# A nanobody against an LRAT domain-containing protein from Viridibacillus

The starting design was a 119-residue nanobody that lay across a helix of the target, an LRAT domain-containing protein from Viridibacillus, and ran its CDR3 along a neighbouring strand. All structures and binding outcomes described here were computed rather than measured.

Target sequence: MAFNNPSWRRFISAHLLKHVEPIAGSIVYCKLLGLPNTIIGSPDHTGIYVGNRRIIELNGNEKIIEVGYYNFLNGSSVRSGTELYVACDMNGNVLHDPAIAKRAIAARNTHNGYHLIRNNCHMFTSRCIKGTNNDPLDATFLNVERNIKRHFGVPAISWRTVKQ

Starting nanobody: EVQLLESGGGLVQPGGSLRLSCAASGRTFNVVAMAWFRQAPGKERELVSEILWNGITYYADSVKGRFTISRDNSKNTLYLQMNSLKPEDTAVYYCNAFERLGLVSMDYWGQGTLVTVSS

Predicted structure:
Amino acid sequence: MAFNNPSWRRFISAHLLKHVEPIAGSIVYCKLLGLPNTIIGSPDHTGIYVGNRRIIELNGNEKIIEVGYYNFLNGSSVRSGTELYVACDMNGNVLHDPAIAKRAIAARNTHNGYHLIRNNCHMFTSRCIKGTNNDPLDATFLNVERNIKRHFGVPAISWRTVKQ
Amino acid sequence: EVQLLESGGGLVQPGGSLRLSCAASGRTFNVVAMAWFRQAPGKERELVSEILWNGITYYADSVKGRFTISRDNSKNTLYLQMNSLKPEDTAVYYCNAFERLGLVSMDYWGQGTLVTVSS
Repeated sequence: MAFNNPSWRRFISAHLLKHVEPIAGSIVYCKLLGLPNTIIGSPDHTGIYVGNRRIIELNGNEKIIEVGYYNFLNGSSVRSGTELYVACDMNGNVLHDPAIAKRAIAARNTHNGYHLIRNNCHMFTSRCIKGTNNDPLDATFLNVERNIKRHFGVPAISWRTVKQ
Repeated sequence: EVQLLESGGGLVQPGGSLRLSCAASGRTFNVVAMAWFRQAPGKERELVSEILWNGITYYADSVKGRFTISRDNSKNTLYLQMNSLKPEDTAVYYCNAFERLGLVSMDYWGQGTLVTVSS
């Protein structure tokens, strides 16, 4: 098939964007209510999938906790409660690294070990990806996405809906 | 699609200044952030500075107060003014453009320009 703009988009939507299963060491997010996916610096909520339908996240109470899909989607009144997304390459393969999961698991049940001013969910997610200390530049969803692309060596990622 | 061309690198003494430029061409309507990264030999590429579509800027702690990111929308050009340069600033500097369209996040990279800070 030629990659004409309208046909290409319809083909991709029809064949590639069905639900996927996340893999331990992948990155997940949920949307906040009323926010479009296109806004850079969106306050979307991110976390690390660690297998067995479990996600590790830094929550609004500055605690690193392990939750299931329901609590990740509904962990505050501003979360959408509907769709869980996982980062994939453009072919729909889930991007994952066991080291990311191990870092998230090692951080579970900790809090106050990070700078309070700059310790949000995205910074935690990026620390798990990078394996480094806090970086204030990682406070945004945009920089989570950059850290994924850099870690996996891909020029683009596609957020795919997780089968619930 | 989006093409990025860096210039302005070179050899400079400690305490000196350089101004990097990155000319963006092609389609730029969905570019929501531009940034400078650098990579020293044997090290990972790191974010140096970023400017968002709305003009908000960010800087790595190691360059705050010394480097200034800016863009000239009329020329589709990103700049990095680097003052008070130190040997640890020696790296290849890369221009980056971040494009987001729906659920797809895409980066474009220039080829890099070498900055050497040495006595």

Numbering is sequential along each chain, not by an antibody scheme. The target's helix presented Glu145, Arg146 and Lys149, which formed salt bridges with the binder's Arg100, Glu50 and Asp107, respectively. The CDR3 backbone hydrogen-bonded to the target's Pro155, Ile157 and Trp159. Farther out, the binder's Val32 and Trp53 rested against target Ile40, and its Leu47 and Tyr58 against target Leu137. Each variant carried one mutation and was compared with the parent, the best design up to that point.

## CDR3 between helix and strand

The first mutation, Met106Arg, replaced a CDR3 methionine that lay against Ala156 of the target's strand. Predicted binding improved, and this variant became the parent. The arginine kept the Ala156 contact and found no new partner, so its contacts did not explain the gain.

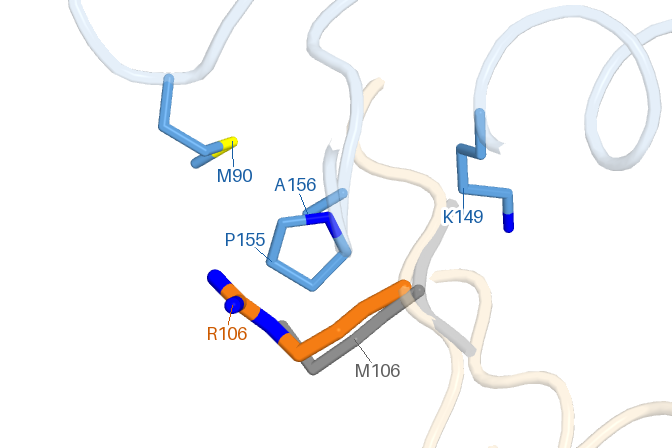
Met106Arg near target Met90, Lys149, Pro155 and Ala156, with the old side chain gray, the new one orange and target residues blue. Throughout, dashed lines are the polar contacts of just the one model drawn; the text goes by what most predictions agree on, which may be fewer bonds.

Arg100Glu reversed the charge of a CDR3 residue that touched target Phe141 and formed a salt bridge with Glu145. With this mutation, the binder was predicted to hold the target less firmly. The glutamate sat close to Glu145, the pose shifted, and the binder's Ser105 lost a hydrogen bond it had made to Glu145 in the parent. Replacing an attraction with a repulsion was the likely cause.

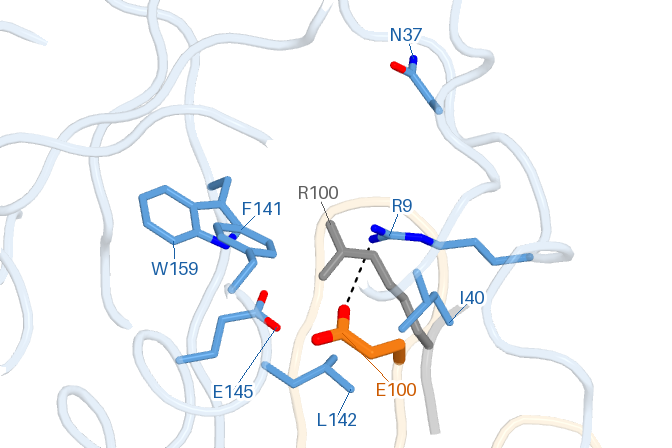
Arg100Glu with target residues including Phe141, Leu142 and Glu145.

Ser105Lys lengthened a residue that bridged helix and strand: the serine hydrogen-bonded to target Glu145 and Lys149, nestled against Glu145 and Ile157, and paired its backbone with that of Ile157. When lysine was introduced, the modelled complex was far weaker. No reliable binding arrangement emerged. Although Glu145 offered an opposite charge, the long side chain probably could not fit where serine had.

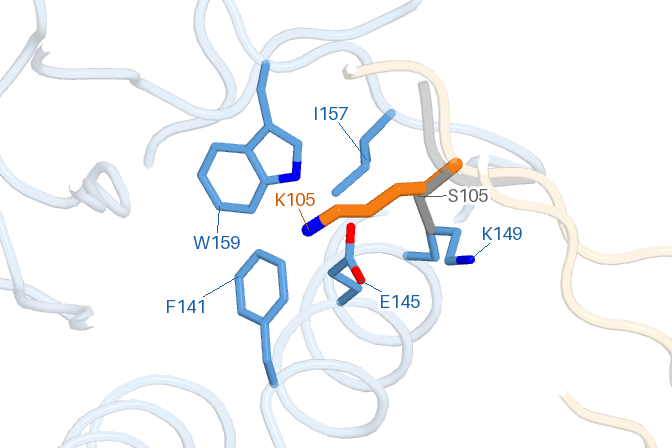
Ser105Lys overlaid on the parent's pose, near target Glu145, Lys149 and Ile157.

Asp107Phe put an aromatic ring in place of the CDR3 aspartate that lay along target Lys149, formed a salt bridge with it and made a backbone hydrogen bond to Pro155. Following this mutation, the complex was predicted to be much less stable. The binder could not be placed with confidence, plausibly because a bulky, uncharged ring had replaced the lysine's acidic partner.

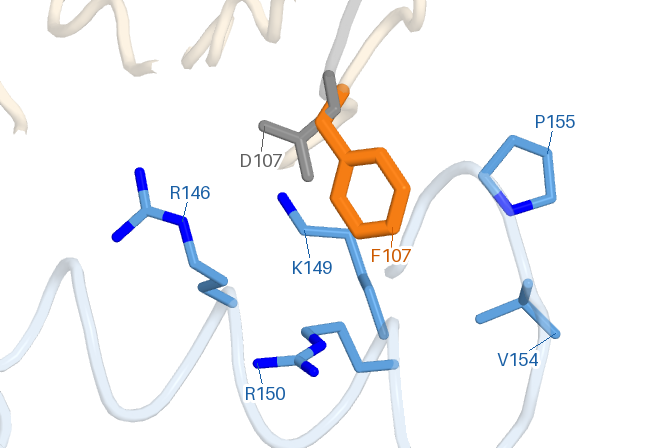
Asp107Phe beside target Arg146, Lys149, Arg150 and Pro155.

Next came Phe98Ala, which removed a CDR3 ring lying across Leu142, Glu145 and Arg146 of the target's helix. This variant was computed to bind about as strongly as the parent and was not carried forward. The alanine only grazed Leu142 and Arg146, suggesting that the ring had contributed less than its footprint implied.

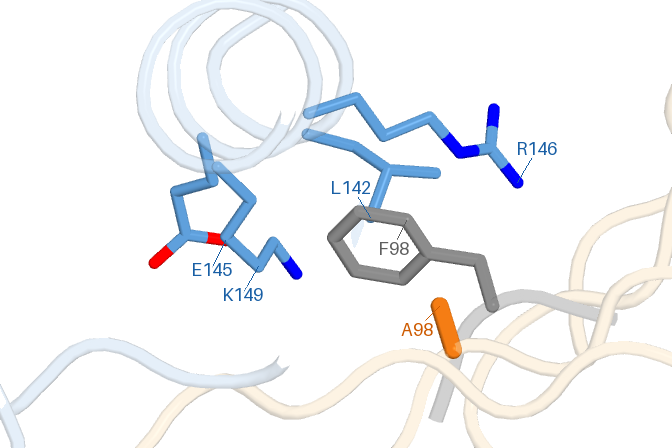
Phe98Ala opposite target Leu142, Glu145, Arg146 and Lys149.

Gly102Thr added a branched side chain at a CDR3 position that only brushed target Asn37. Predicted binding deteriorated. The threonine made no consistent contact with the target, and the hydrogen bond from binder Ser105 to target Glu145 disappeared. Glycine can adopt backbone angles that threonine disfavors, so the mutation may have disturbed the loop's shape.

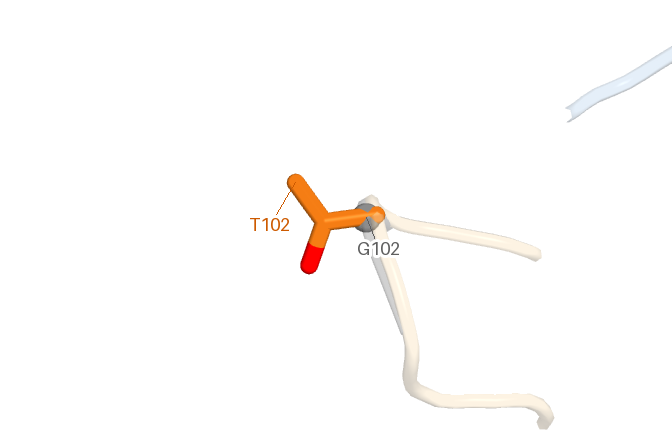
Gly102Thr, with no target residue close enough to be drawn.

Arg106Tyr revisited the binder residue resting on target Ala156. With tyrosine there, the binder was expected to hold the target less firmly. The ring touched Ala156 just as methionine and arginine had, so that contact could not account for the preference for arginine.

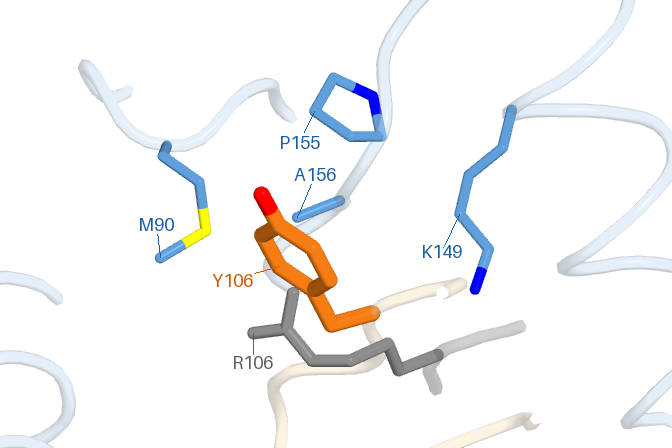
Arg106Tyr near target Met90, Lys149, Pro155 and Ala156.

Ser105Phe exchanged the hydroxyl that bonded to target Glu145 and Lys149 for a large hydrophobic ring. Once it was introduced, the predicted complex was much weaker. As with lysine, the binder found no dependable position. Phenylalanine could not supply the serine's side-chain hydrogen bonds and was probably too big for the site.

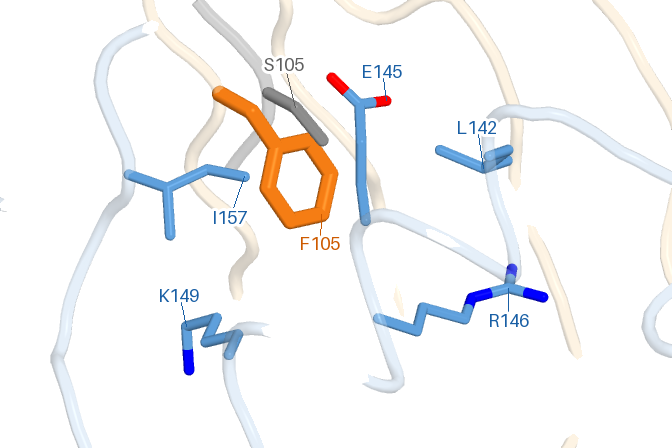
Ser105Phe among target Leu142, Glu145, Arg146, Lys149 and Ile157.

Arg100Gly stripped away the side chain that reached target Phe141 and Glu145. Following the mutation, the modelled complex was far less stable, with no convincing pose. Together with the glutamate variant, this suggested that the arginine actively helped anchor the binder, although glycine may also have loosened the loop.

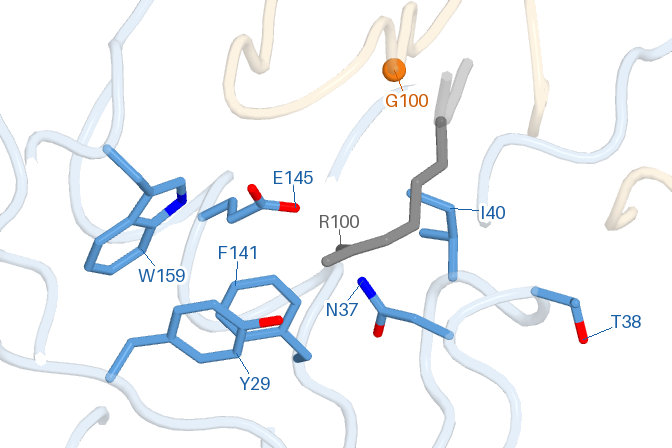
Arg100Gly with target residues including Ile40, Phe141, Glu145 and Trp159.

## CDR2 at the helix

Glu50Leu replaced the CDR2 glutamate that formed a salt bridge with target Arg146. This variant was predicted to bind far more weakly than the parent. The leucine settled against target Leu137, but that hydrophobic contact apparently could not make up for the lost charge pair.

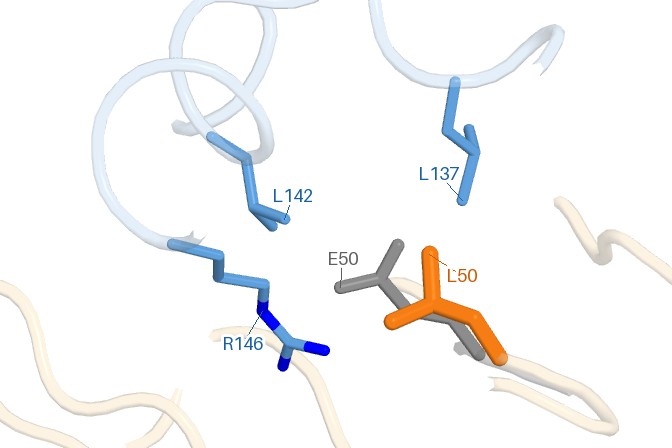
Glu50Leu near target Leu137, Leu142 and Arg146.

## CDR3 along the strand

Ser105Arg placed another basic residue where serine linked target Glu145, Lys149 and Ile157. Computed binding deteriorated sharply. The arginine kept the backbone bond to Ile157, touched Glu145, Ile157 and Trp159, and formed a salt bridge with Glu145. However, the hydrogen bond to Lys149 was gone, and the binder's Arg100 lost its own bridge to Glu145. The new arginine seemed to displace an existing interaction instead of adding to it.

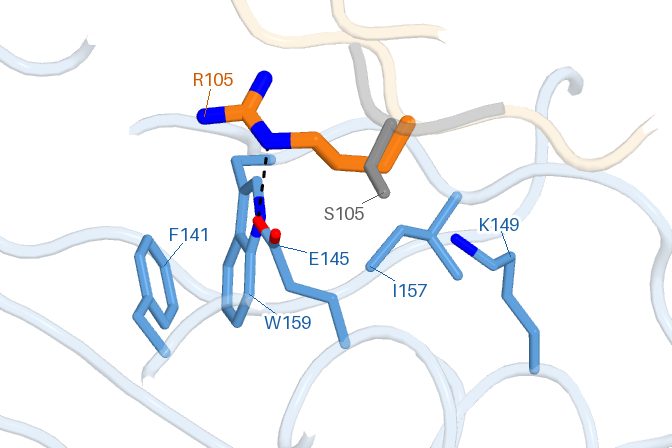
Ser105Arg with target Phe141, Glu145, Lys149, Ile157 and Trp159.

Asp107Ser substituted a small, neutral polar residue for the aspartate paired with target Lys149. With serine, the binder was predicted to hold the target much less firmly. The serine still touched and hydrogen-bonded to Lys149 and kept the backbone bond to Pro155, but the salt bridge was gone. Elsewhere, binder Asn96 lost its hydrogen bond to target Arg146, while binder Tyr58 gained a contact with target Pro136. Since both serine and phenylalanine fared poorly here, the negative charge probably mattered.

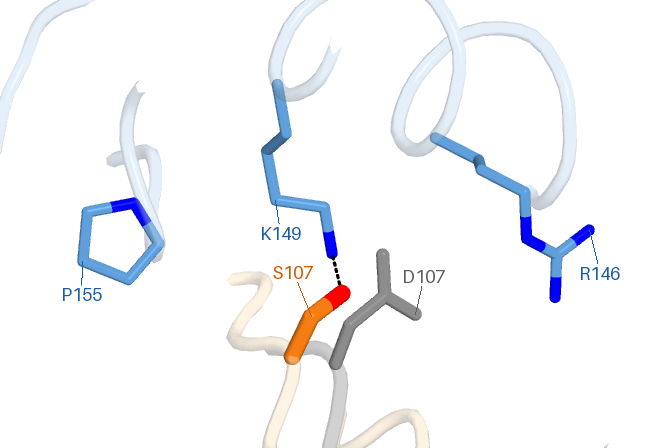
Asp107Ser beside target Arg146, Lys149 and Pro155.

Ser105Glu brought an acid to the serine's site between target Glu145 and Lys149. When it was introduced, the computed complex was far weaker, and its arrangement was uncertain. Repulsion from Glu145 may have contributed, but basic, aromatic and acidic replacements had all lost heavily, pointing to size as the shared problem.

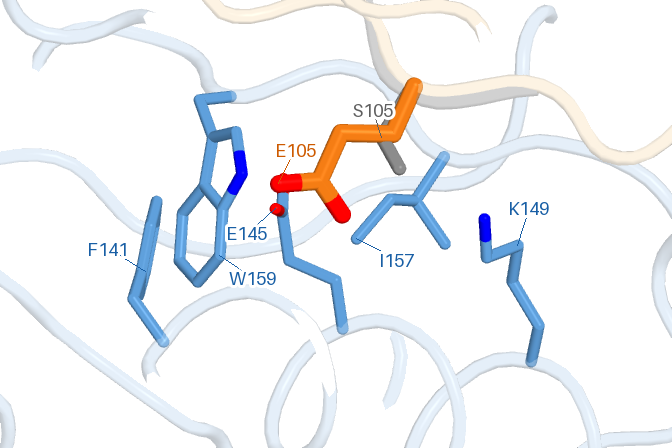
Ser105Glu overlaid on the parent's pose, near target Glu145, Lys149 and Ile157.

Leu103Arg altered a CDR3 residue that leaned on target Tyr85 and Trp159 and made a backbone hydrogen bond with Trp159. Following this mutation, the complex was predicted to be about equally stable, and the parent was retained. Arginine preserved these contacts, probably because its long aliphatic stem could lie against the rings much as leucine had.

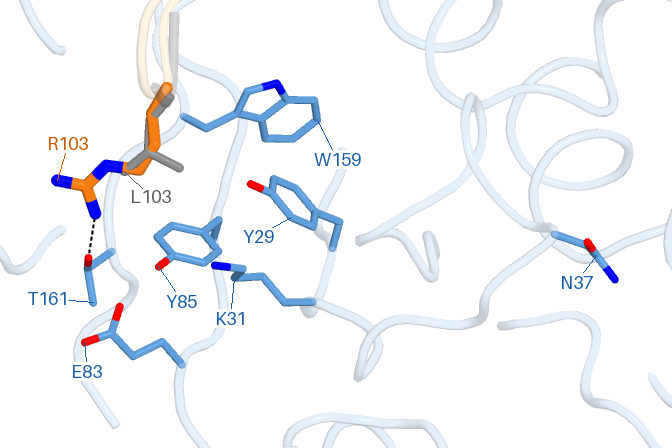
Leu103Arg with target residues including Tyr29, Glu83, Tyr85 and Trp159.

## CDR2 at the rim

Tyr58Leu shrank a CDR2 residue that, in the parent, only lightly touched target Leu137 and Thr140. This variant was predicted to bind more strongly, and the mutation was kept. The leucine merely skimmed Leu137, but the binder's framework residue Phe37 gained a contact with target Arg150. The benefit may therefore have been indirect, with the smaller side chain letting the nanobody settle slightly differently.

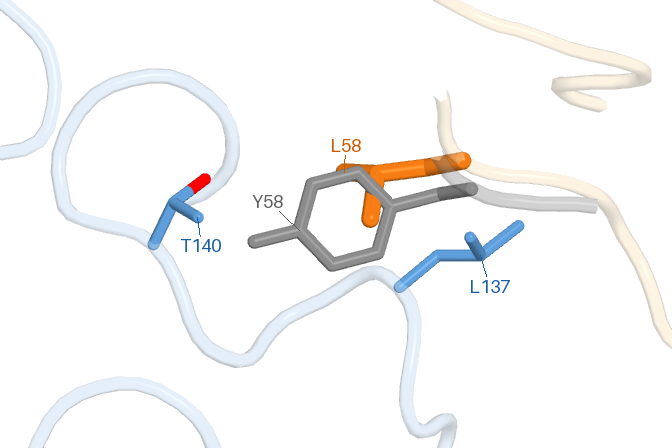
Tyr58Leu near target Leu137 and Thr140.

## The resulting complex

The best design was Tyr58Leu/Met106Arg. It was predicted to bind far better than the starting nanobody, with a confidently modelled interface.

Final nanobody: EVQLLESGGGLVQPGGSLRLSCAASGRTFNVVAMAWFRQAPGKERELVSEILWNGITLYADSVKGRFTISRDNSKNTLYLQMNSLKPEDTAVYYCNAFERLGLVSRDYWGQGTLVTVSS

The original salt bridges and CDR3 backbone pairing persisted. In addition, the binder's Asp107 formed a salt bridge with target Arg146, Glu50 hydrogen-bonded to Asn143, Phe37 lay against Arg146 and Arg150, and Arg45 made a backbone hydrogen bond to Arg150.

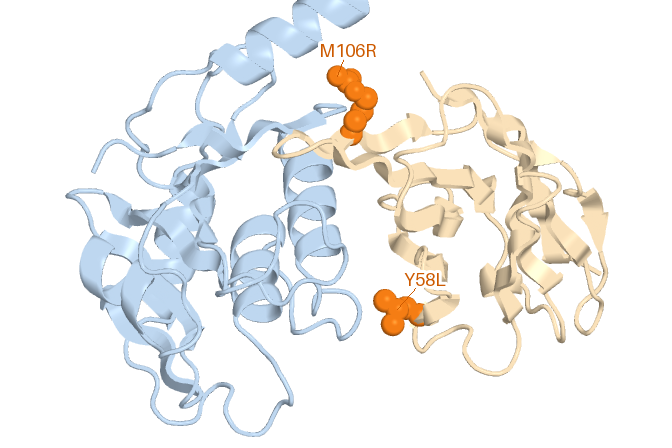
The whole final complex, with the target pale blue, the binder pale orange and the side chains that differ from the start as orange spheres.

## What this target asks of a binder

The predictions favored a binder that matched the charges on the target's helix while pairing its CDR3 backbone with the adjacent strand. That meant acids at binder positions 50 and 107 for Arg146 and Lys149, arginine at 100 for Glu145, and a small serine at 105 bonding to both Glu145 and Lys149. Glycine was preferred to threonine at 102, arginine to methionine or tyrosine at 106, and leucine to tyrosine at 58, though direct contacts explained these preferences poorly. Position 98 tolerated alanine, and 103 tolerated arginine.

The modelling argued against removing or reversing the charges at 50, 100 and 107, and against enlarging residue 105, even when the replacement offered a new contact or a salt bridge of its own.